The target is a putative hydrolase of the HAD superfamily from Streptomyces, possibly a single domain of that protein. The site is a mostly helical patch with an adjoining loop, where nonpolar side chains lie beside charged ones.

Target sequence: MELPEDCAGVLLDLDDTLIDFSEASPAALAHVLGPDADFAEWMELTEELYPRFTAGAIGYRELERRRLAALLTRMGRPVPDVPELDAVEAHRRREVESRLRLYPDVLPFLARVRASGRRIGVLSNSDGPQQRRRTEQLGLAPWLDAMTVSGDTGIAKPRREAFALACRRLGVPAARTVHIGDSLEADALGAHGAGLGAVWLHRPHRGPTPPPPARGVAVATTLDALV

The binder is a 121-residue nanobody, starting from: QVQLQESGGGLVQAGGSLRLSCAASGRTSSILIMGWFRQAPGKEREFVAAIQWKGVITNYADSVKGRFTISRDNAKNTVYLQMNSLKPEDTAVYYCAAFARDGDGPIKDYWGQGTQVTVSS

This is the structural model for those sequences.
Amino acid sequence: MELPEDCAGVLLDLDDTLIDFSEASPAALAHVLGPDADFAEWMELTEELYPRFTAGAIGYRELERRRLAALLTRMGRPVPDVPELDAVEAHRRREVESRLRLYPDVLPFLARVRASGRRIGVLSNSDGPQQRRRTEQLGLAPWLDAMTVSGDTGIAKPRREAFALACRRLGVPAARTVHIGDSLEADALGAHGAGLGAVWLHRPHRGPTPPPPARGVAVATTLDALV
Amino acid sequence: QVQLQESGGGLVQAGGSLRLSCAASGRTSSILIMGWFRQAPGKEREFVAAIQWKGVITNYADSVKGRFTISRDNAKNTVYLQMNSLKPEDTAVYYCAAFARDGDGPIKDYWGQGTQVTVSS
């Protein structure tokens, strides 16, 4: 499956789309809290709390505090004060960042998109300073024409306004932009509903390839076939 | 505003080595990334290797990892591609590319004219 001929730009999700967290996240958690820290519980807490962050009900640091405090409580460990919670999360973030890698298809894909004359942007539901640091560290930043992060704008996927702002920053109309991301709701359905082309990127380690969720939404397992 | 000149191509036997060079001139301070692409007859242009212009991050296509090394010489505004253990499948025209941003606009692509590499069996 290839990008449409009239596609003039791509908007890319970061986490679990370009950046592989599958080894880094569990390893960093175990490093900071010990081998008894249950990564599945960590992910459950993340899924519970993250929508409140993307909706603007809590800030990113508050998400981090609540998630860590809840996991420590489940482990039967005392919950320290806010400065110590923040210090532990900062340590965990450093351990994550030291272990992050791009998926191996990413740089060849970016190079092919660039060579085709298309613009490359990022649209991410996350903390702005964090994603800027990560894109610089991983060598993504010099490939990007634009970068839009919900923590900077206050506007998160799947809201139509998030896609509209990202397209304006990229300099490409929504009808000629394709969004590629791993989230069914935030990325694939959000982009489709906002008038963009949509590719739901379902990486092979996540299980069997799902059927397309709607007419006009493609499913891919790698970036290799898209350009 | 950025001009690229490749050199170093040629004919080599399988298992051999070549070093490609690409000299950049013009507004070189605007360059973000330099890299190499290649195109075999009847095939689409494919990514080979890239290097940050003002950093140390390098990246390679899987097909060349362990055999090819990209490097640069800041004093000469030149990027190199050391190609070892060459295979007939590496036969292609090799293009140097620079991706640059001048000011607040979009990234612009600059391409050299290409240099032929032919690997005989």
């Amino acid at each position: 499956m290839e990008l449409p001929e009239d596609c003039a730009g791509v908007l890319l999700d970061l986490d679990d789309t370009l950046i592989d967290f599958s080894e880094a996240s569990p390893a960093a958690l175990a490093h900071v809290l010990g081998p008894d820290a249950d990564f599945a519980e960590w992910m459950e807490l993340t899924e519970e709390l993250y929508p409140r962050f993307t909706a603007g009900a809590i800030g990113y640091r508050e998400l981090e505090r609540r998630r860590l405090a809840a996991l420590l409580t489940r482990m039967g460990r005392p919950v320290p004060d806010v400065p110590e919670l923040d210090a532990v999360e900062a340590h965990r973030r450093r351990e994550v960042e030291s272990r992050l890698r791009l998926y191996p298809d990413v740089l060849p894909f970016l190079a092919r998109v660039r060579a085709s004359g298309r613009r490359i942007g990022v649209l991410s539901n996350s903390d702005g300073p964090q994603q800027r640091r990560r894109t610089e560290q991983l060598g993504l930043a010099p490939w990007l024409d634009a970068m839009t992060v919900s923590g900077d704008t206050g506007i998160a996927k799947p809201r139509r306004e998030a896609f509209a702002l990202a397209c304006r920053r990229l300099g490409v109309p929504a009808a000629r932009t394709v969004h590629i991301g791993d989230s069914l709701e935030a990325d694939a359905l959000g982009a489709h509903g906002a008038g963009l082309g949509a590719v739901w990127l379902h990486r092979p380690h996540r299980g069997p390839t799902p059927p397309p969720p709607a007419r006009g939404v493609a499913v891919a397992t790698t970036l290799d076939a898209l350009v | 505003q950025v001009q690229l000149q490749e050199s170093g191509g040629g004919l080599v036997q399988a298992g051999g080595s070549l070093r490609l060079s690409c000299a950049a001139s013009g507004r070189t301070s605007s360059i973000l990334i330099m890299g190499w692409f290649r195109q075999a007859p009847g095939k689409e242009r494919e990514f080979v290797a890239a290097i940050q212009w003002k950093g140390v991050i390098t990246n390679y296509a899987d097909s060349v990892k362990g055999r090819f090394t990209i490097s640069r010489d800041n004093a000469k505004n030149t990027v190199y591609l050391q190609m070892n253990s060459l295979k007939p499948e590496d036969t292609a025209v090799y293009y140097c590319a620079a991706f640059a941003r001048d000011g607040d606009g979009p990234i612009k692509d600059y391409w050299g004219q290409g240099t032929q590499v032919t690997v005989s069996s």

Numbering runs sequentially along each chain and follows no antibody scheme. All structures and binding outcomes here are computed predictions, not assay results.

The target's Leu107, Pro108, Ala111, Pro142 and Trp143 form a nonpolar surface, bordered by Arg114, Arg119 and Asp145. The starting nanobody, our first working design, covers this site with its three CDR loops and part of its framework.

## Round 1: positions 99 and 109

Phe99 to Asn with Asp109 to Ile: predicted binding deteriorates sharply versus the working design. In CDR3, Phe99 rests against the target's Arg114 and Trp143, while Asp109 forms a salt bridge with Arg114. The pair removes both an aromatic ring and a charge, and no reliable binding arrangement emerges. Their effects cannot be separated.

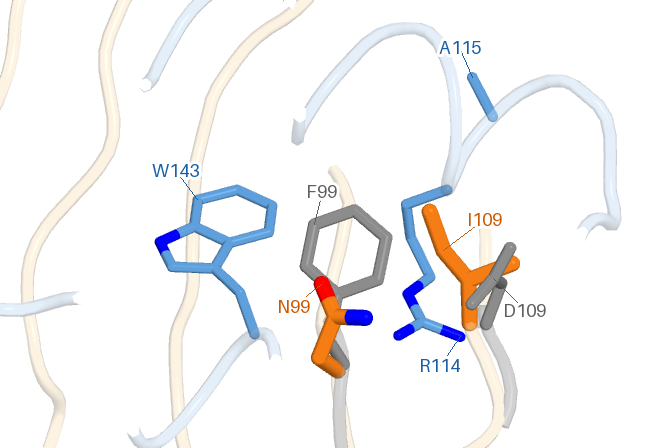
Phe99 to Asn and Asp109 to Ile, overlaid on the earlier pose, with old side chains gray, new ones orange and target Arg114, Ala115 and Trp143 blue. Throughout, dashed lines are the polar contacts of just the one model drawn; the text counts only contacts that most of the models share.

## Round 2: positions 107 and 108

In the mutant with Ile107 to Tyr and Lys108 to Arg, modelled binding is greatly diminished. The binder's Ile107, in CDR3, nestles against target Arg114, Trp143 and Leu144, and its backbone hydrogen-bonds to Asp145. Lys108 makes no consistent contact. The mutant cannot be placed with confidence; crowding by tyrosine is plausible, though not isolated here.

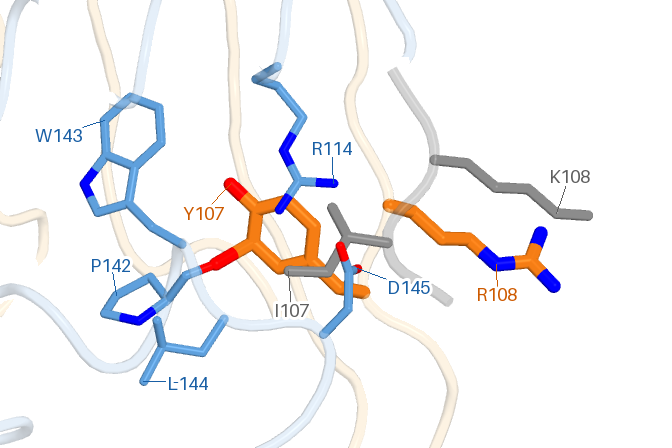
Ile107 to Tyr and Lys108 to Arg, near target Arg114, Trp143, Leu144 and Asp145.

## Round 3: positions 33 and 57

With Ile33 to Leu and Ile57 to Leu, the binder is predicted to underperform the working design badly. Ile33 in CDR1 touches the target's Pro142 and Trp143, and Ile57 in CDR2 lies against Gly139. Leucine keeps the size and nonpolar character but moves the branch point, so the lack of a dependable pose suggests shape matters at one or both positions.

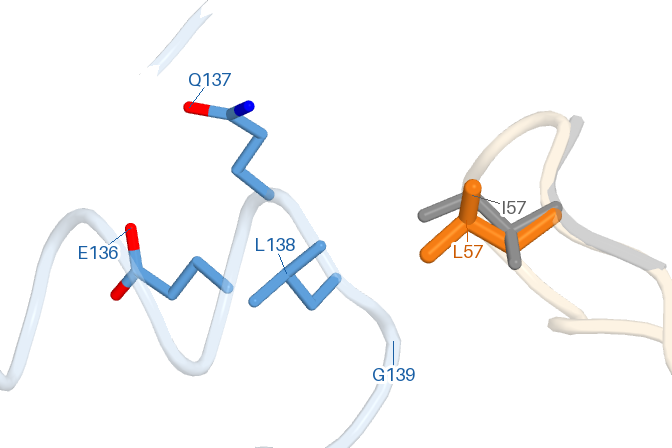
Ile57 to Leu, overlaid on the earlier pose, beside target Gln137, Leu138 and Gly139.

## Round 4: positions 33 and 106

Carrying Ile33 to Thr and Pro106 to Lys, the binder is expected to attach far less firmly. No convincing complex forms. Threonine offers less nonpolar surface to the target's Pro142 and Trp143. Lysine replaces a rigid CDR3 proline that leans on target Arg119, potentially bringing like charges together. Either could be responsible.

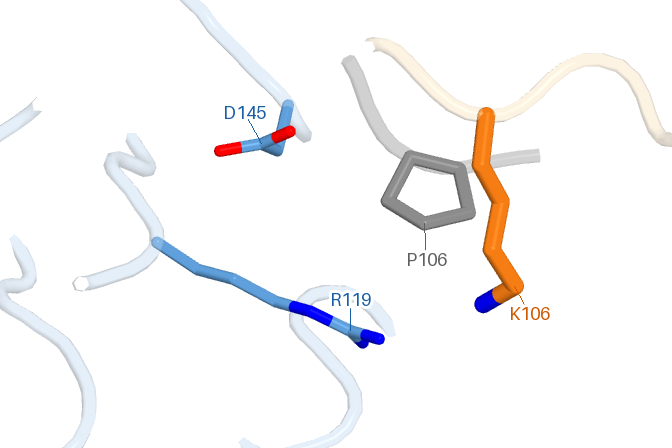
Pro106 to Lys, overlaid on the earlier pose, near target Arg119 and Asp145.

## Round 5: position 57

Ile57 to Asn: computed binding falls steeply. This single mutation leaves the binder without a trustworthy pose. Since glycine has no side chain, isoleucine's contact with target Gly139 is against backbone, and a smaller, polar amide probably covers that surface poorly.

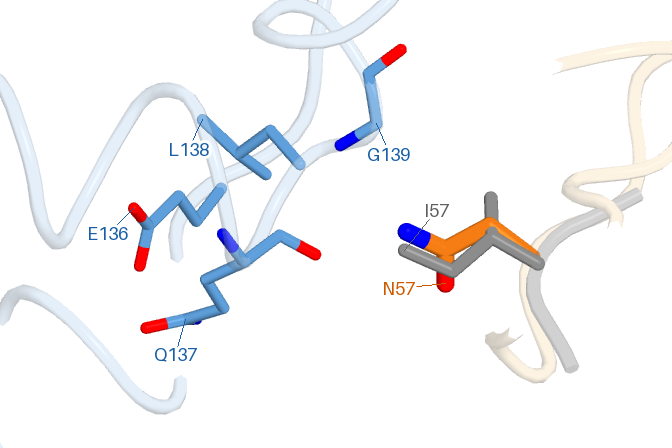
Ile57 to Asn, overlaid on the earlier pose, beside target Gln137, Leu138 and Gly139.

## Round 6: position 57

In the Ile57 to Pro mutant, predicted binding is diminished. Proline gives up the contact with target Gly139. The binder's Gln52 gains a hydrogen bond to that glycine's backbone, but its Arg101 loses one to the backbone of target Asp145. A mutation in CDR2 can evidently disturb CDR3.

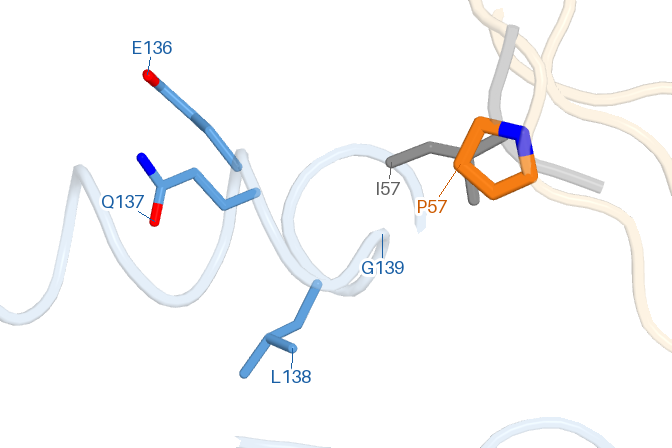
Ile57 to Pro, beside target Gln137, Leu138 and Gly139.

## Round 7: position 107

With Ile107 to Phe, the binder is modelled to fall far short of the working design. Its placement on the target becomes uncertain. Phenylalanine is nonpolar too, but its broad ring may not fit where isoleucine meets target Arg114, Trp143 and Leu144.

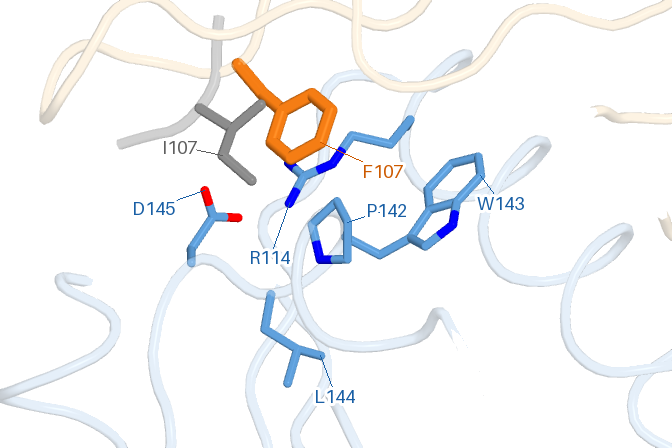
Ile107 to Phe, among target Arg114, Trp143, Leu144 and Asp145.

## Round 8: position 107

Carrying Ile107 to Gln, the binder is expected to hold the target much less firmly. Glutamine is slimmer than an aromatic residue, yet it also yields no reliable pose. The space beside target Trp143 and Leu144 seems to call for both a compact shape and nonpolar character.

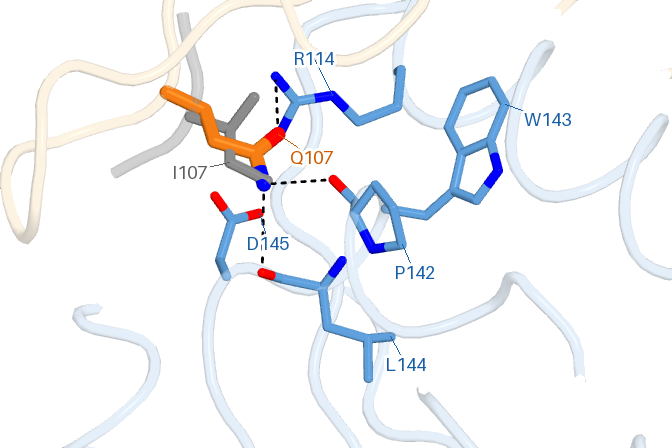
Ile107 to Gln, among target Arg114, Trp143, Leu144 and Asp145.

## Round 9: positions 32 and 109

Leu32 to Asn with Asp109 to Thr: predicted binding improves over the working design. In CDR1, Asn32 keeps leucine's contact with target Pro142. Thr109 only grazes target Arg114, so the salt bridge is gone, while the binder's Arg101 gains packing against target Asp145.

The salt bridge is thus dispensable in this combination, perhaps because exposed ion pairs compete with water. Neither mutation can take the credit alone, and both enter the working design.

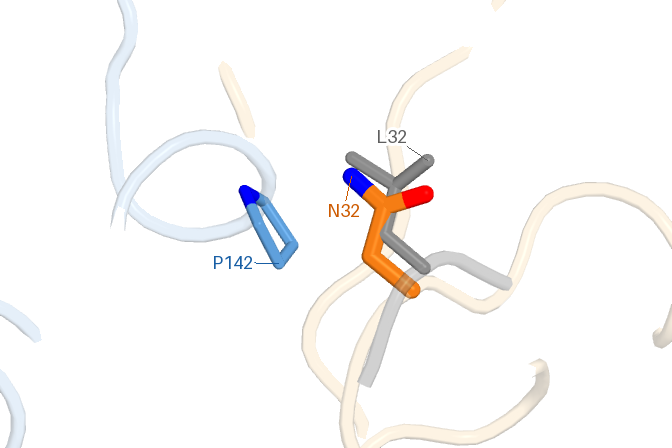
Leu32 to Asn, beside target Pro142.

## Round 10: positions 50 and 99

In the mutant with Ala50 to Met and Phe99 to Gly, computed binding is severely diminished. Both original residues touch the target's Trp143, Ala50 from CDR2 and Phe99 from CDR3. Methionine may crowd that ring, while glycine may leave a cavity and loosen the loop. Together they give no credible arrangement.

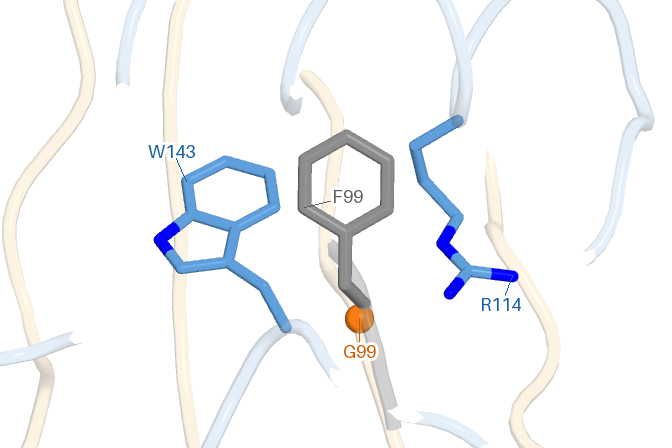
Phe99 to Gly, overlaid on the earlier pose, near target Arg114 and Trp143.

## Round 11: position 101

With Arg101 to Val, the binder is predicted to underperform the working design. This CDR3 arginine hydrogen-bonds to the backbone of target Leu144 and Asp145, which valine's side chain cannot do. Valine touches target Pro142 instead, and the binder shifts.

Its Ile33 moves from the target's Pro142 to Leu107 and Pro108, and its Phe47 gains target Arg112. Asn32 loses target Pro142, and Phe37 loses target Ala111. Arginine appears to hold the whole interface in register.

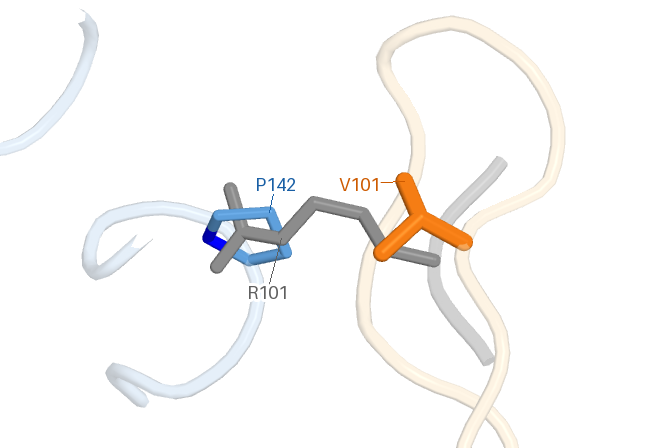
Arg101 to Val near target Pro142, with the old binder overlaid on the new pose.

## Round 12: positions 59 and 99

Carrying Asn59 to His and Phe99 to Tyr, the binder is expected to attach far more weakly. Asn59 in CDR2 hydrogen-bonds to the backbone of target Leu107 and touches both that residue and Pro108. Histidine adds bulk there, while tyrosine adds a hydroxyl to the ring that meets target Arg114 and Trp143. Either might explain why no dependable pose remains.

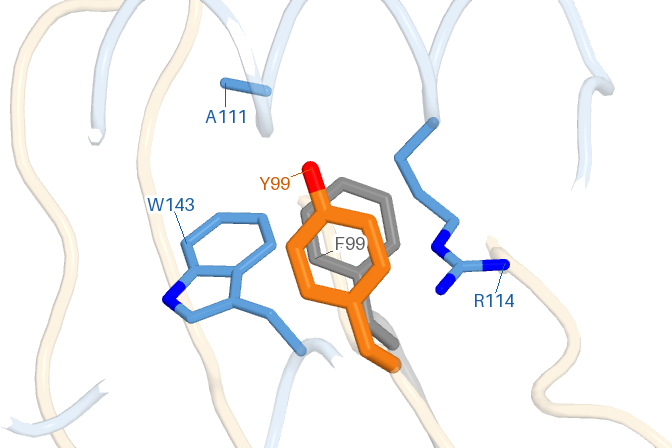
Phe99 to Tyr, near target Ala111, Arg114 and Trp143.

## Round 13: position 57

Ile57 to Trp: modelled binding deteriorates greatly. In the current working design, Ile57 rests on target Leu138. Tryptophan reaches the target's Leu107, Leu138 and Gly139 and hydrogen-bonds to the Leu138 backbone.

Elsewhere, however, Asn32 leaves target Pro142, and Arg101 loses both its hydrogen bond and its packing with target Asp145. The large ring seems to gain local contact at the expense of the overall fit.

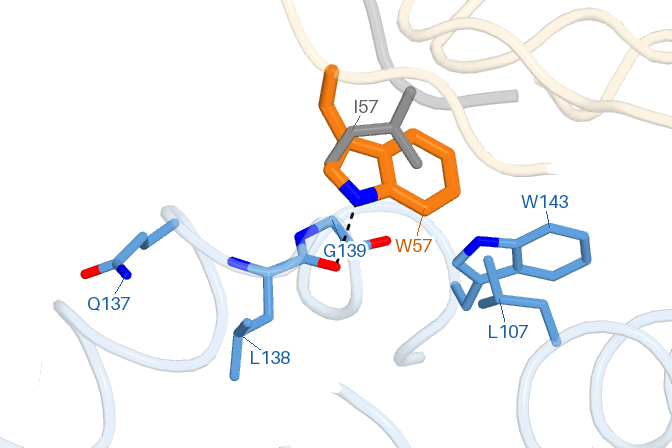
Ile57 to Trp, among target Leu107, Leu138, Gly139 and Trp143.

## Round 14: position 107

In the Ile107 to Arg mutant, predicted binding is drastically diminished, and the pose is unresolved. Arginine might seem a partner for target Asp145, but the existing hydrogen bond uses the binder's backbone. The side chain faces target Trp143, Leu144 and Arg114, a likely poor setting for a long, positive group.

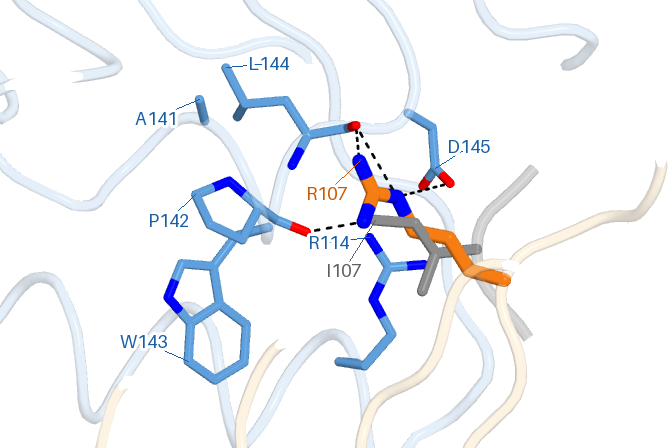
Ile107 to Arg, among target Arg114, Trp143, Leu144 and Asp145.

## Round 15: position 57

With Ile57 to Val, the binder is computed to underperform the working design. Valine keeps the branching but is a carbon shorter, and it touches target Gly139 in place of Leu138. Alongside the other substitutions here, this suggests that isoleucine's length and shape both matter.

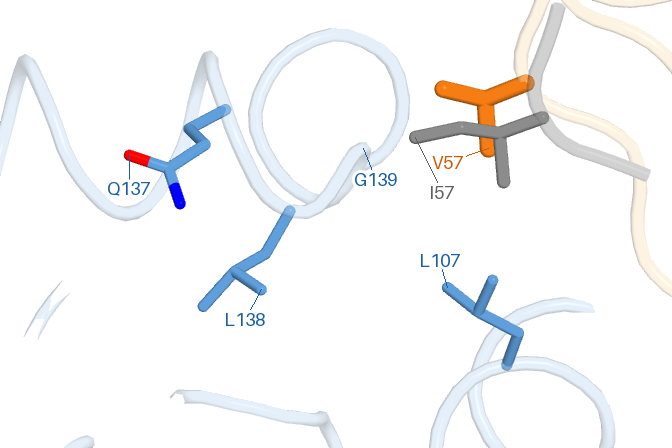
Ile57 to Val, near target Leu107, Leu138 and Gly139.

## Round 16: position 59

Carrying Asn59 to Ser, the binder is expected to attach more firmly. Serine still touches target Leu107, but gives up the backbone hydrogen bond and the contact with target Pro108. The contacts alone do not explain the gain, though a smaller residue may ease the fit. The mutation joins the working design.

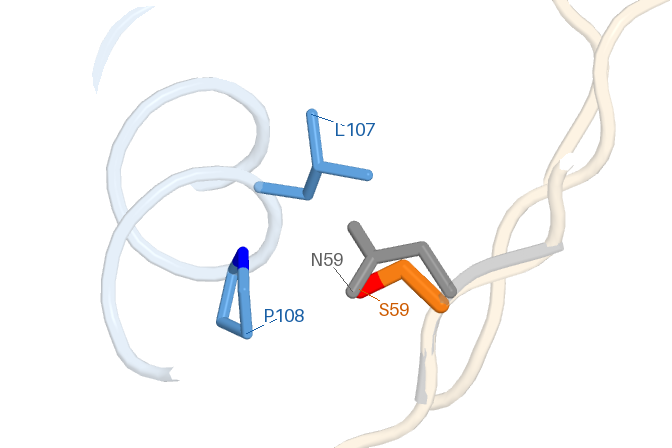
Asn59 to Ser, beside target Leu107 and Pro108.

## The final design

The best design carries Leu32 to Asn, Asn59 to Ser and Asp109 to Thr. It is predicted to bind far better than the start, with a confidently modelled interface.

Final sequence: QVQLQESGGGLVQAGGSLRLSCAASGRTSSINIMGWFRQAPGKEREFVAAIQWKGVITSYADSVKGRFTISRDNAKNTVYLQMNSLKPEDTAVYYCAAFARDGDGPIKTYWGQGTQVTVSS

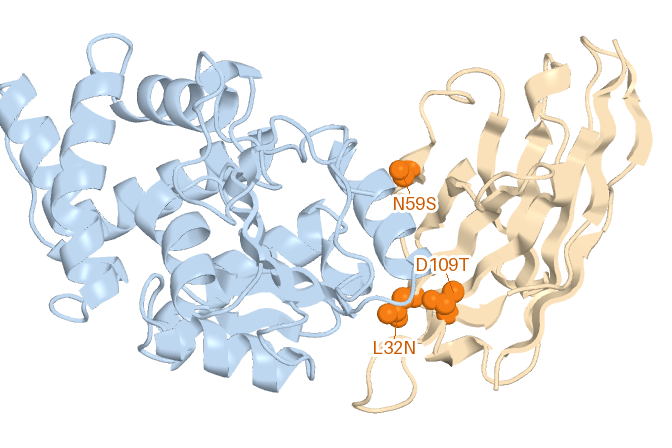
The final complex, with the target pale blue, the binder pale orange and the mutated side chains as orange spheres.

## What the target wants

The predictions favor a close nonpolar fit around the target's Trp143, supplied by the binder's Ile33, Ala50, Phe99 and Ile107. The evidence is clearest for Ile107, where aromatic, polar and charged replacements all greatly weaken predicted binding. The other three are mutated only in pairs, so their individual needs are less certain. Framework Phe37, Phe47 and Trp111, never varied, extend the contact over target Pro108, Ala111 and Ala115.

Around this core, the predictions favor arginine at binder position 101, bonding to the backbone of target Leu144 and Asp145, and isoleucine at 57, against target Leu138. Small, neutral polar residues suit the rest: serine at 59 and, as a pair, asparagine at 32 and threonine at 109. In the final model, Asn32 also hydrogen-bonds to the backbone of target Pro142, and no salt bridge to target Arg114 is needed.

The changes to avoid, by these predictions, are added bulk or polarity at binder positions 57 and 107, a shorter side chain at 57, and any local gain that pulls Arg101 off the target's backbone.